# Designing a minibinder against a Phascolarctobacterium thioesterase domain

An exposed β-sheet poses a mixed chemical problem: a binder must cover nonpolar side chains while satisfying the polar groups and charges among them. This site, on a thioesterase domain-containing protein from an unclassified Phascolarctobacterium, combined isoleucine, leucine and tyrosine with side-chain amides, lysines, a glutamate and the backbone of a short loop.

Target sequence: MSAKEEYTQIIKDVYSINSFVKLCGMELVDVECGKVTLAMPIDAAKHTNLYEVAHGGSLAALADTALGMASASVGARVVTINYTINFIKNLHAGDVATAVGTVIQRGHKIIIIKVETFNNEGTLLTEMLGTMYVIGKFETIPEKW

Starting binder sequence: GSDDEFEFFFSITSLARRYLDRDRAAIFFNAFADVADEFAEEDDDDEDEDEEFKARLKQRLKDDFGDDDEQVKEVIKAIDEDDFFAN

This is the structural model for those sequences.
């Protein structure tokens, strides 16, 4: 098993018991050192308003989850200090929201992460800038790999 | 303690989000993370640590943005004037 396959599975296992991730139907698609890709198929029964447009809160939840997973991909256990999210374009039921979380600075105390969310056509839907506070390390995922 | 540090960091980063646009905030947060790492190497005596952190951060912001950025000047002023740890 490659390092990528091993660390992806570790992060999947950590989030497998997360009831909110399961409720929303979020799936971890790919992990690189400092970069994660998550997908959330938009379900009219779960994520949308009366017009079958994804609630901003659903997209924010996906991006927020990417903050934690991106931190784990560089060996950090974190809590979120704060973030800002911009909602750029709507997404309808039947499409898939894909969030890409990228560590733009990995400090020992503070990690800065950008999360961009796209539709199936690659159109930018949201942009988030998150500030994470390091509370510990993953024993099984190094800072660099 | 680490709870006090979290609240201090929360307060400072909240000021940045209040006064800075997204591009400036990104530069600020990188500077902030660097200063936080520098203070991670300090002794556990922290009686004046917050004031030293603020001073170091303000100098780093002047270095990164210069002295004439209006948004950054508001953040620096807010760091100096508000006791954002007073409840």
């Amino acid at each position: 098993m490659s390092a990528k396959e091993e660390y992806t599975q570790i992060i999947k296992d950590v989030y497998s018991i997360n009831s909110f991730v399961k409720l929303c139907g979020m799936e971890l698609v790919d992990v690189e050192c400092g970069k994660v890709t998550l997908a959330m198929p938009i379900d009219a029964a779960k994520h949308t308003n009366l017009y079958e447009v994804a609630h901003g809160g659903s997209l924010a939840a996906l991006a927020d989850t990417a903050l934690g997973m991106a931190s784990a991909s560089v060996g950090a256990r974190v809590v979120t200090i704060n973030y800002t999210i911009n909602f750029i374009k709507n997404l309808h039921a039947g499409d898939v929201a894909t969030a890409v979380g990228t560590v733009i600075q990995r400090g020992h105390k503070i990690i800065i992460i950008k999360v961009e969310t796209f539709n199936n056509e690659g159109t930018l839907l949201t942009e988030m800038l998150g500030t994470m506070y390091v509370i510990g390390k993953f024993e099984t995922i190094p800072e660099k790999w | 303690g680490s709870d006090d540090e979290f609240e201090f960091f929360f307060s400072i980063t909240s000021l940045a989000r209040r006064y800075l646009d997204r591009d400036r905030a990104a530069i600020f947060f990188n500077a902030f993370a660097d200063v936080a790492d520098e203070f991670a190497e300090e002794d556990d005596d922290d009686e004046d640590e917050d004031e030293e952190f603020k001073a170091r951060l303000k100098q780093r912001l002047k270095d990164d943005f210069g002295d004439d950025d209006e948004q950054v000047k508001e953040v620096i002023k807010a760091i100096d004037e508000d006791d954002f740890f007073a409840n």

Every structure and outcome described here was computed, and none came from a binding measurement.

The 87-residue minibinder met the site with two helices. Helix 1 lay against target V79, I81, N82 and Y133, while helix 2 crossed target I110, I112 and L129 and reached the G107–K109 loop. Each mutant carried one or more swaps in the binder and was compared with its parent, the current lead, which at first was the starting design.

1. I27T left predicted binding about the same. Neither side chain made a lasting target contact from this helix 2 position, which probably explained the tolerance for a smaller, more polar residue. The swap was not kept.

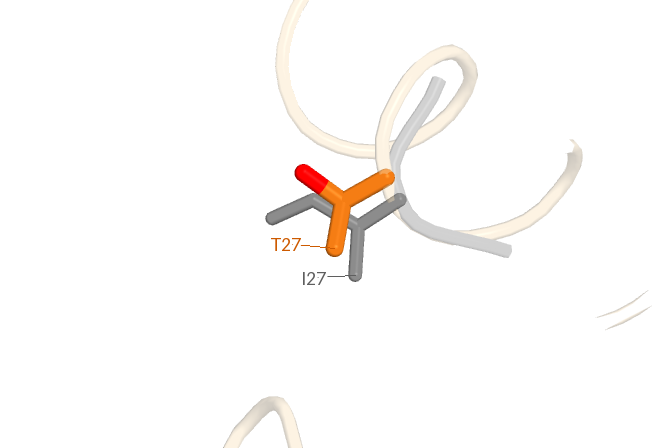
I27T, with the old side chain in gray and the new one in orange; target residues, blue in other close-ups, are too distant to appear. The close-ups each come from a single predicted structure, whose polar contacts are dashed; the description keeps to bonds found in a majority of the models.

2. F32H/A33L made predicted binding far weaker. On helix 2, F32 had rested on target I110, and A33 had fitted against target Q105 and I110. The mutant could not be placed reliably. A more polar ring or crowding by leucine could have been responsible, but the two effects were not separated.

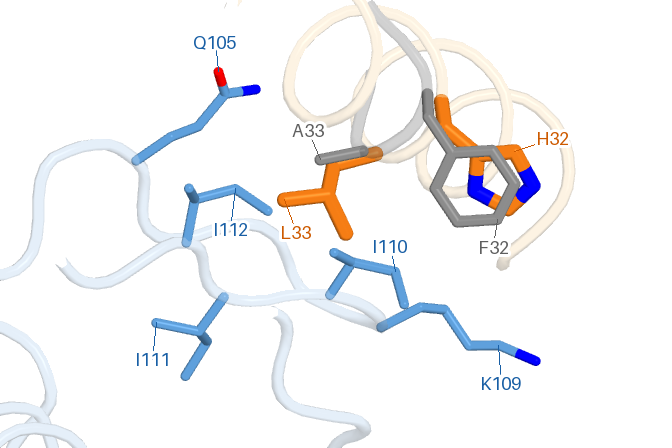
F32H/A33L laid onto the earlier design's pose, beside target Q105, K109, I110 and I112.

3. With E5R/R22I, predicted binding was weaker. Binder E5 on helix 1 had formed a salt bridge with target K109 and a hydrogen bond with Y133, while binder R22 on helix 2 had paired with target E127. The swaps removed both complementary charges, and the binding geometry became uncertain. Repulsion between the new arginine and target K109 was plausible, though neither swap could be blamed individually.

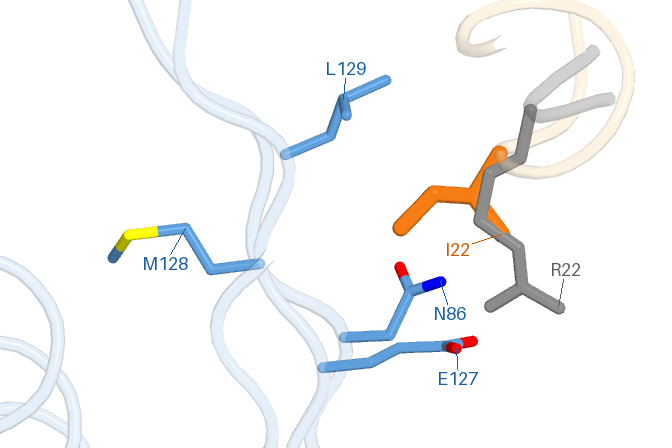
The R22I swap near target N86, E127, M128 and L129.

4. F6I weakened predicted binding. The phenylalanine on helix 1 had spanned target V79, I81 and Y133, and no dependable pose emerged for its replacement. A shorter, branched side chain probably could not cover that broad nonpolar patch.

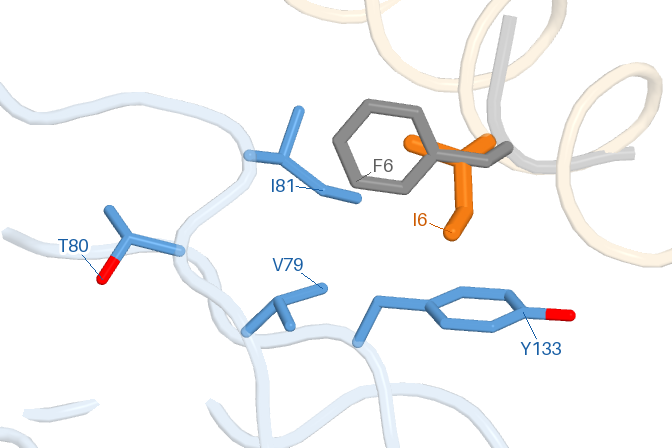
F6I beside target V79, T80, I81 and Y133.

5. F6I/N30L also gave weaker predicted binding. Binder I6 reached only target Y133, supporting the idea of lost coverage. On helix 2, L30 retained the asparagine's packing and backbone hydrogen bond with target Q105 and added contact with I112. Binder F29 and A33 gained contacts too, but binder R17 lost part of its hold on target N82 and Y83. Adding N30L thus failed to rescue F6I.

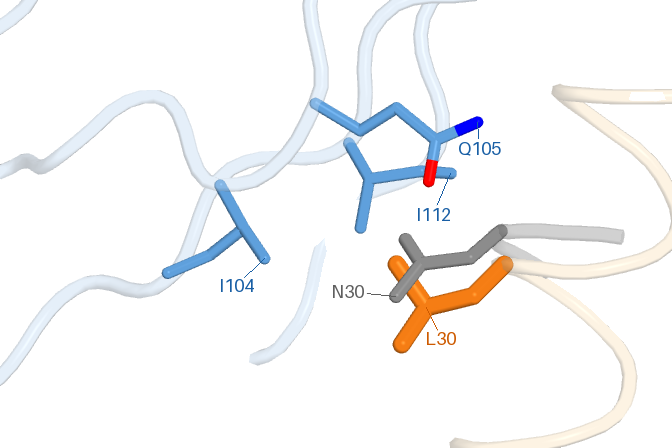
The N30L swap with target I104, Q105 and I112.

6. After F9L, predicted binding was far weaker. The helix 1 ring had lain against target I110 and Y133. Leucine preserved nonpolar character with a different shape, but the modelled complex was too uncertain to show why the penalty was so large.

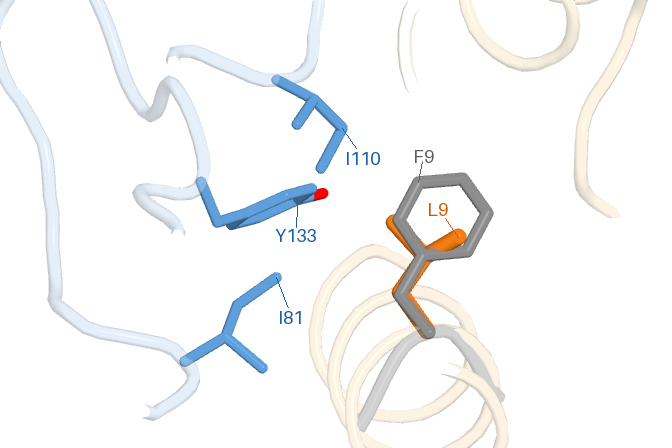
F9L near target I81, I110 and Y133.

7. R17Q/R22M produced no clear change in predicted binding. From helix 1, R17 had hydrogen-bonded to target N82, T84 and T131 and to the backbone of N82 and L129. The shorter glutamine bonded only within target N82–T84. Binder M22 gave up the salt bridge to target E127 but lay across T84, E127, M128 and L129. A loss and a gain may have cancelled, and the starting design remained the current lead.

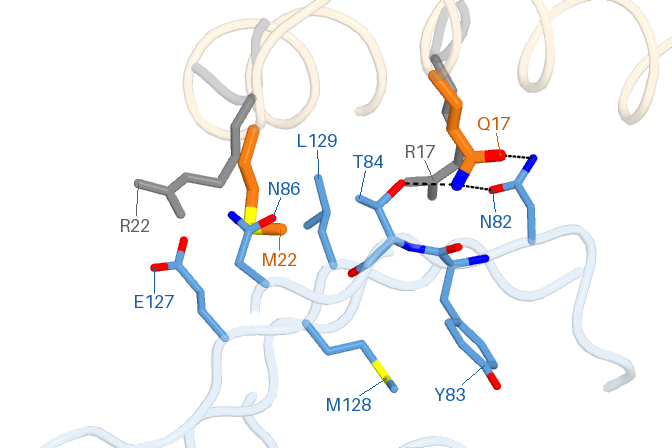
R17Q/R22M with target N82, Y83, T84, E127, M128 and L129.

8. A36F led to far weaker predicted binding. The helix 2 alanine had only grazed target K109 and I110, and the mutant had no well-defined placement. That light contact probably did not mean there was room for an aromatic ring.

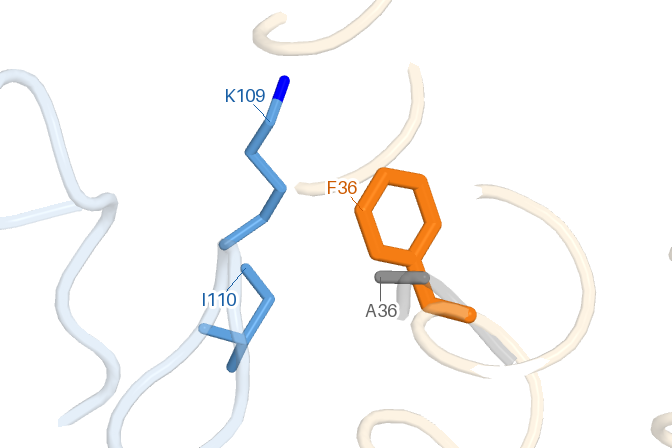
A36F next to target K109 and I110.

9. R22M alone strengthened predicted binding and became the current lead. Where arginine had paired with target E127, methionine packed against T84, E127 and L129, and binder A26 also met target L129. A flexible nonpolar chain apparently suited this surface better than an exposed ion pair. The result also suggested that R17Q had offset this benefit in mutant 7.

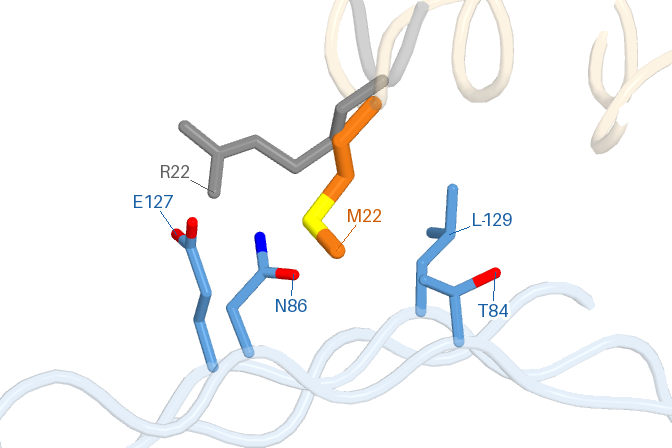
R22M among target T84, N86, E127 and L129.

10. For S2L/D37Y, predicted binding was far weaker. Binder S2 on helix 1 had only brushed target Y133, whereas D37 on helix 2 had nestled against target G107 and H108 and hydrogen-bonded to the backbone of H108 and K109. A compact carboxylate suits backbone NH groups, making its loss the likelier cause. With paired swaps and no trustworthy pose, this remained an inference.

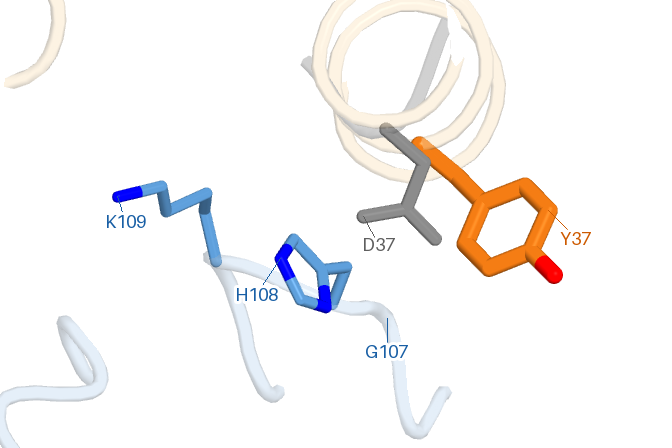
The D37Y swap at target G107, H108 and K109.

11. A26E gave stronger predicted binding and joined R22M in the current lead. The helix 2 alanine had touched target L129; glutamate instead lay against I104 and formed a salt bridge with K114. Its length seemed to serve two purposes, providing methylene groups for packing and carrying a negative charge to the lysine.

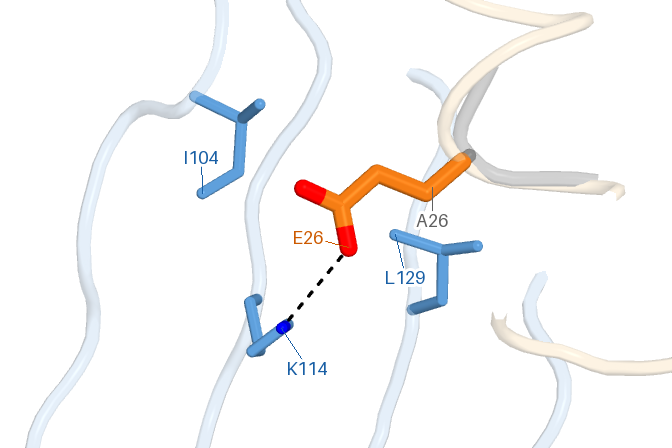
A26E with target I104, K114 and L129.

12. R17Q/A33S made predicted binding weaker. Binder Q17 still bonded to target N82 and T84, but exchanged arginine's bonds to the N82 and L129 backbone for one to the Y83 backbone. Binder S33 kept alanine's packing and added hydrogen bonds to target Q105 and the I110 backbone, while binder F29 lost contact with target T131. Mutants 7 and 9 pointed to R17Q as the probable liability, although this pair did not isolate it.

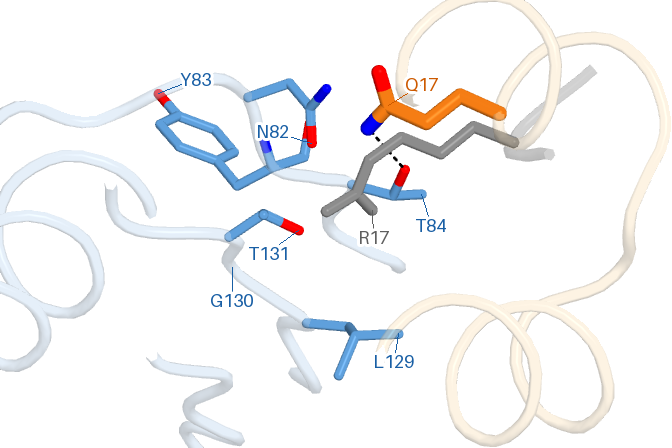
The R17Q swap beside target N82, Y83, T84, L129 and T131.

13. With S2M, predicted binding was essentially unchanged. Methionine settled against target Y133, which serine had scarcely reached. Extra contact at the tip of helix 1 apparently added little, and the swap was dropped.

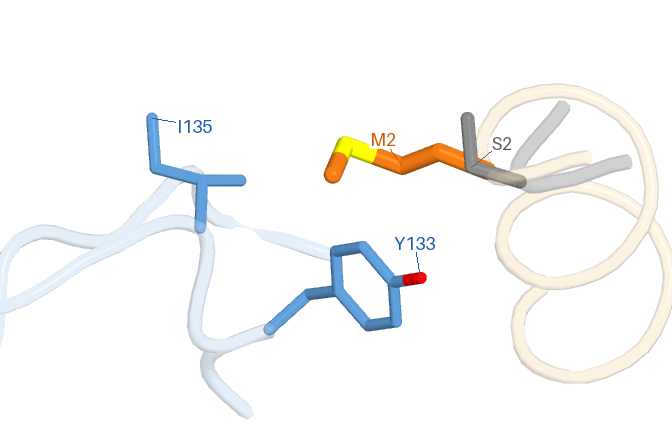
S2M near target Y133 and I135.

14. E26F left predicted binding far weaker. The ring covered target I104 and L129 but could not replace glutamate's salt bridge to K114, and binder F29 lost touch with target T131. Pairing with the lysine appeared to matter more here than added nonpolar surface.

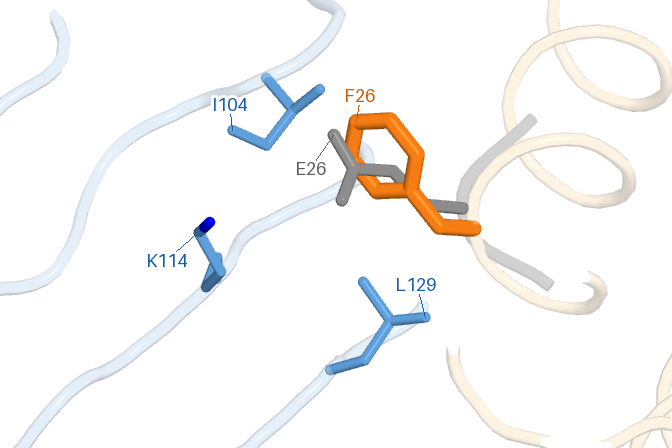
E26F beside target I104, K114 and L129.

15. M22F/E26D greatly weakened predicted binding. Binder F22 kept methionine's contacts with target E127 and L129 but traded T84 for M128. Binder D26 retained the salt bridge to target K114 yet no longer reached I104. Binder F29 and N30 also lost packing against target T131 and Q105, respectively. Conserving nonpolar character and charge was insufficient, perhaps because shape and reach mattered, but each swap's share was unknown.

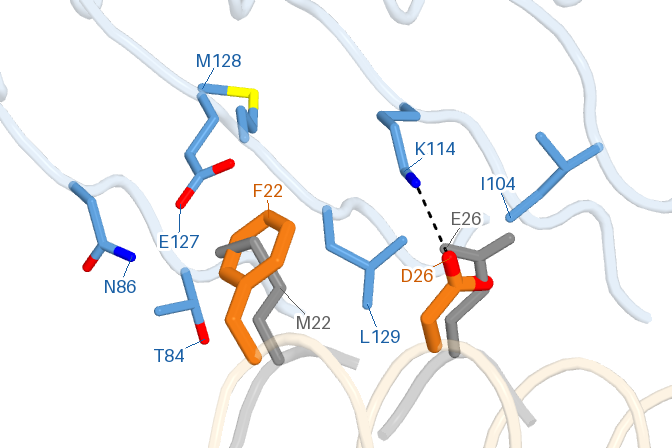
M22F/E26D with target T84, I104, K114, E127, M128 and L129.

16. F9A had little effect on predicted binding and was not retained. Alanine gave up the ring's packing against target I110 and Y133 and only skimmed I81 and I110. Elsewhere, binder S14 gained a hydrogen bond to target N82, and binder E26 met target L129, possibly compensating. Lost bulk alone therefore could not account for F9L, and the contacts left that contrast unresolved.

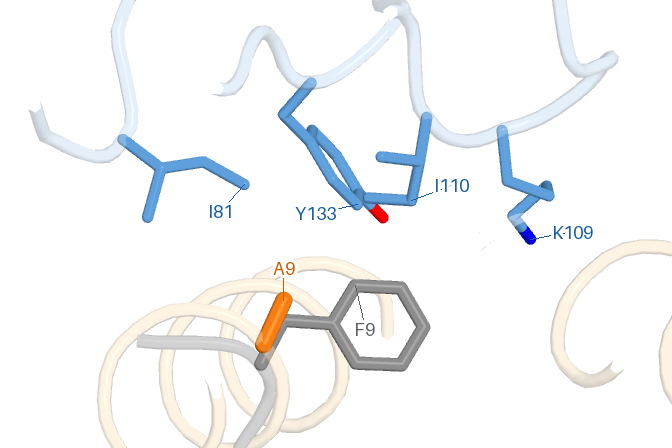
F9A near target I81, K109, I110 and Y133.

17. After D43G, predicted binding stayed about level. Neither residue at this binder loop position engaged the target steadily. A new contact between binder A36 and target K109 brought no evident benefit, and the current lead stood.

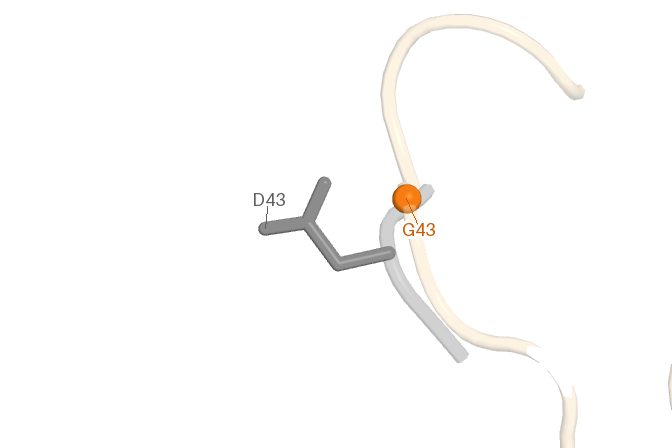
D43G, with no target residue near enough to be drawn.

18. F29L/A33S made predicted binding stronger, and both swaps were kept. On helix 2, L29 held phenylalanine's contacts with target I112 and L129 but released T131. Binder S33 packed against target Q105 and I110 as alanine had, and added a hydrogen bond to the I110 backbone. Binder E26 gained contact with target L129, while binder N30 lost its backbone bond to target Q105. A smaller nonpolar residue and an added hydroxyl may have seated the helix better, but neither swap was tested alone.

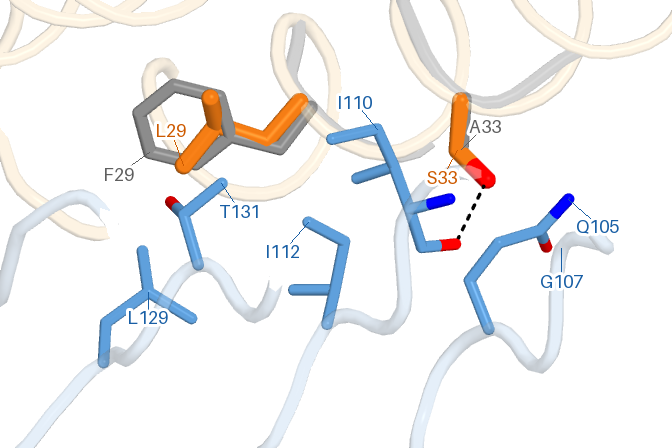
F29L/A33S with target Q105, I110, I112, L129 and T131.

The best design overall carried R22M/A26E/F29L/A33S, all on helix 2. Its predicted binding was far stronger than that of the starting design, and its interface was modelled with confidence.

Final binder sequence: GSDDEFEFFFSITSLARRYLDMDRAEIFLNAFSDVADEFAEEDDDDEDEDEEFKARLKQRLKDDFGDDDEQVKEVIKAIDEDDFFAN

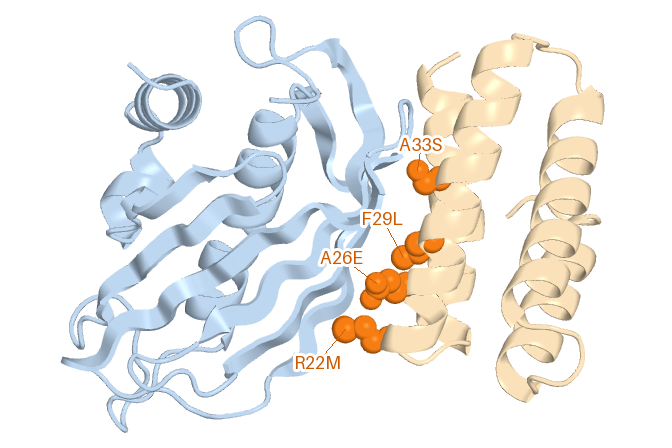
The whole final complex, with the target in pale blue, the binder in pale orange and side chains that differ from the start as orange spheres.

On binder helix 1, the predictions favored an aromatic ring at position 6 over target V79, I81 and Y133, and arginine at 17 to hydrogen-bond across the strands bearing target N82 and L129. Binder E5 remained paired with target K109, though it was never changed alone. Binder position 9 accepted phenylalanine or, in a later lead, alanine, while leucine fared poorly.

On helix 2, they favored flexible methionine at 22 over target T84, E127 and L129, glutamate at 26 to reach both target I104 and K114, and leucine at 29 together with serine at 33. The best design also kept binder F32 against target I110, a small residue at 36, and D37 against the target loop's backbone. The predictions argued against adding bulk for its own sake: every mutant that introduced an aromatic ring at binder position 22, 26, 36 or 37 had far weaker predicted binding, although only those at 26 and 36 were tested singly.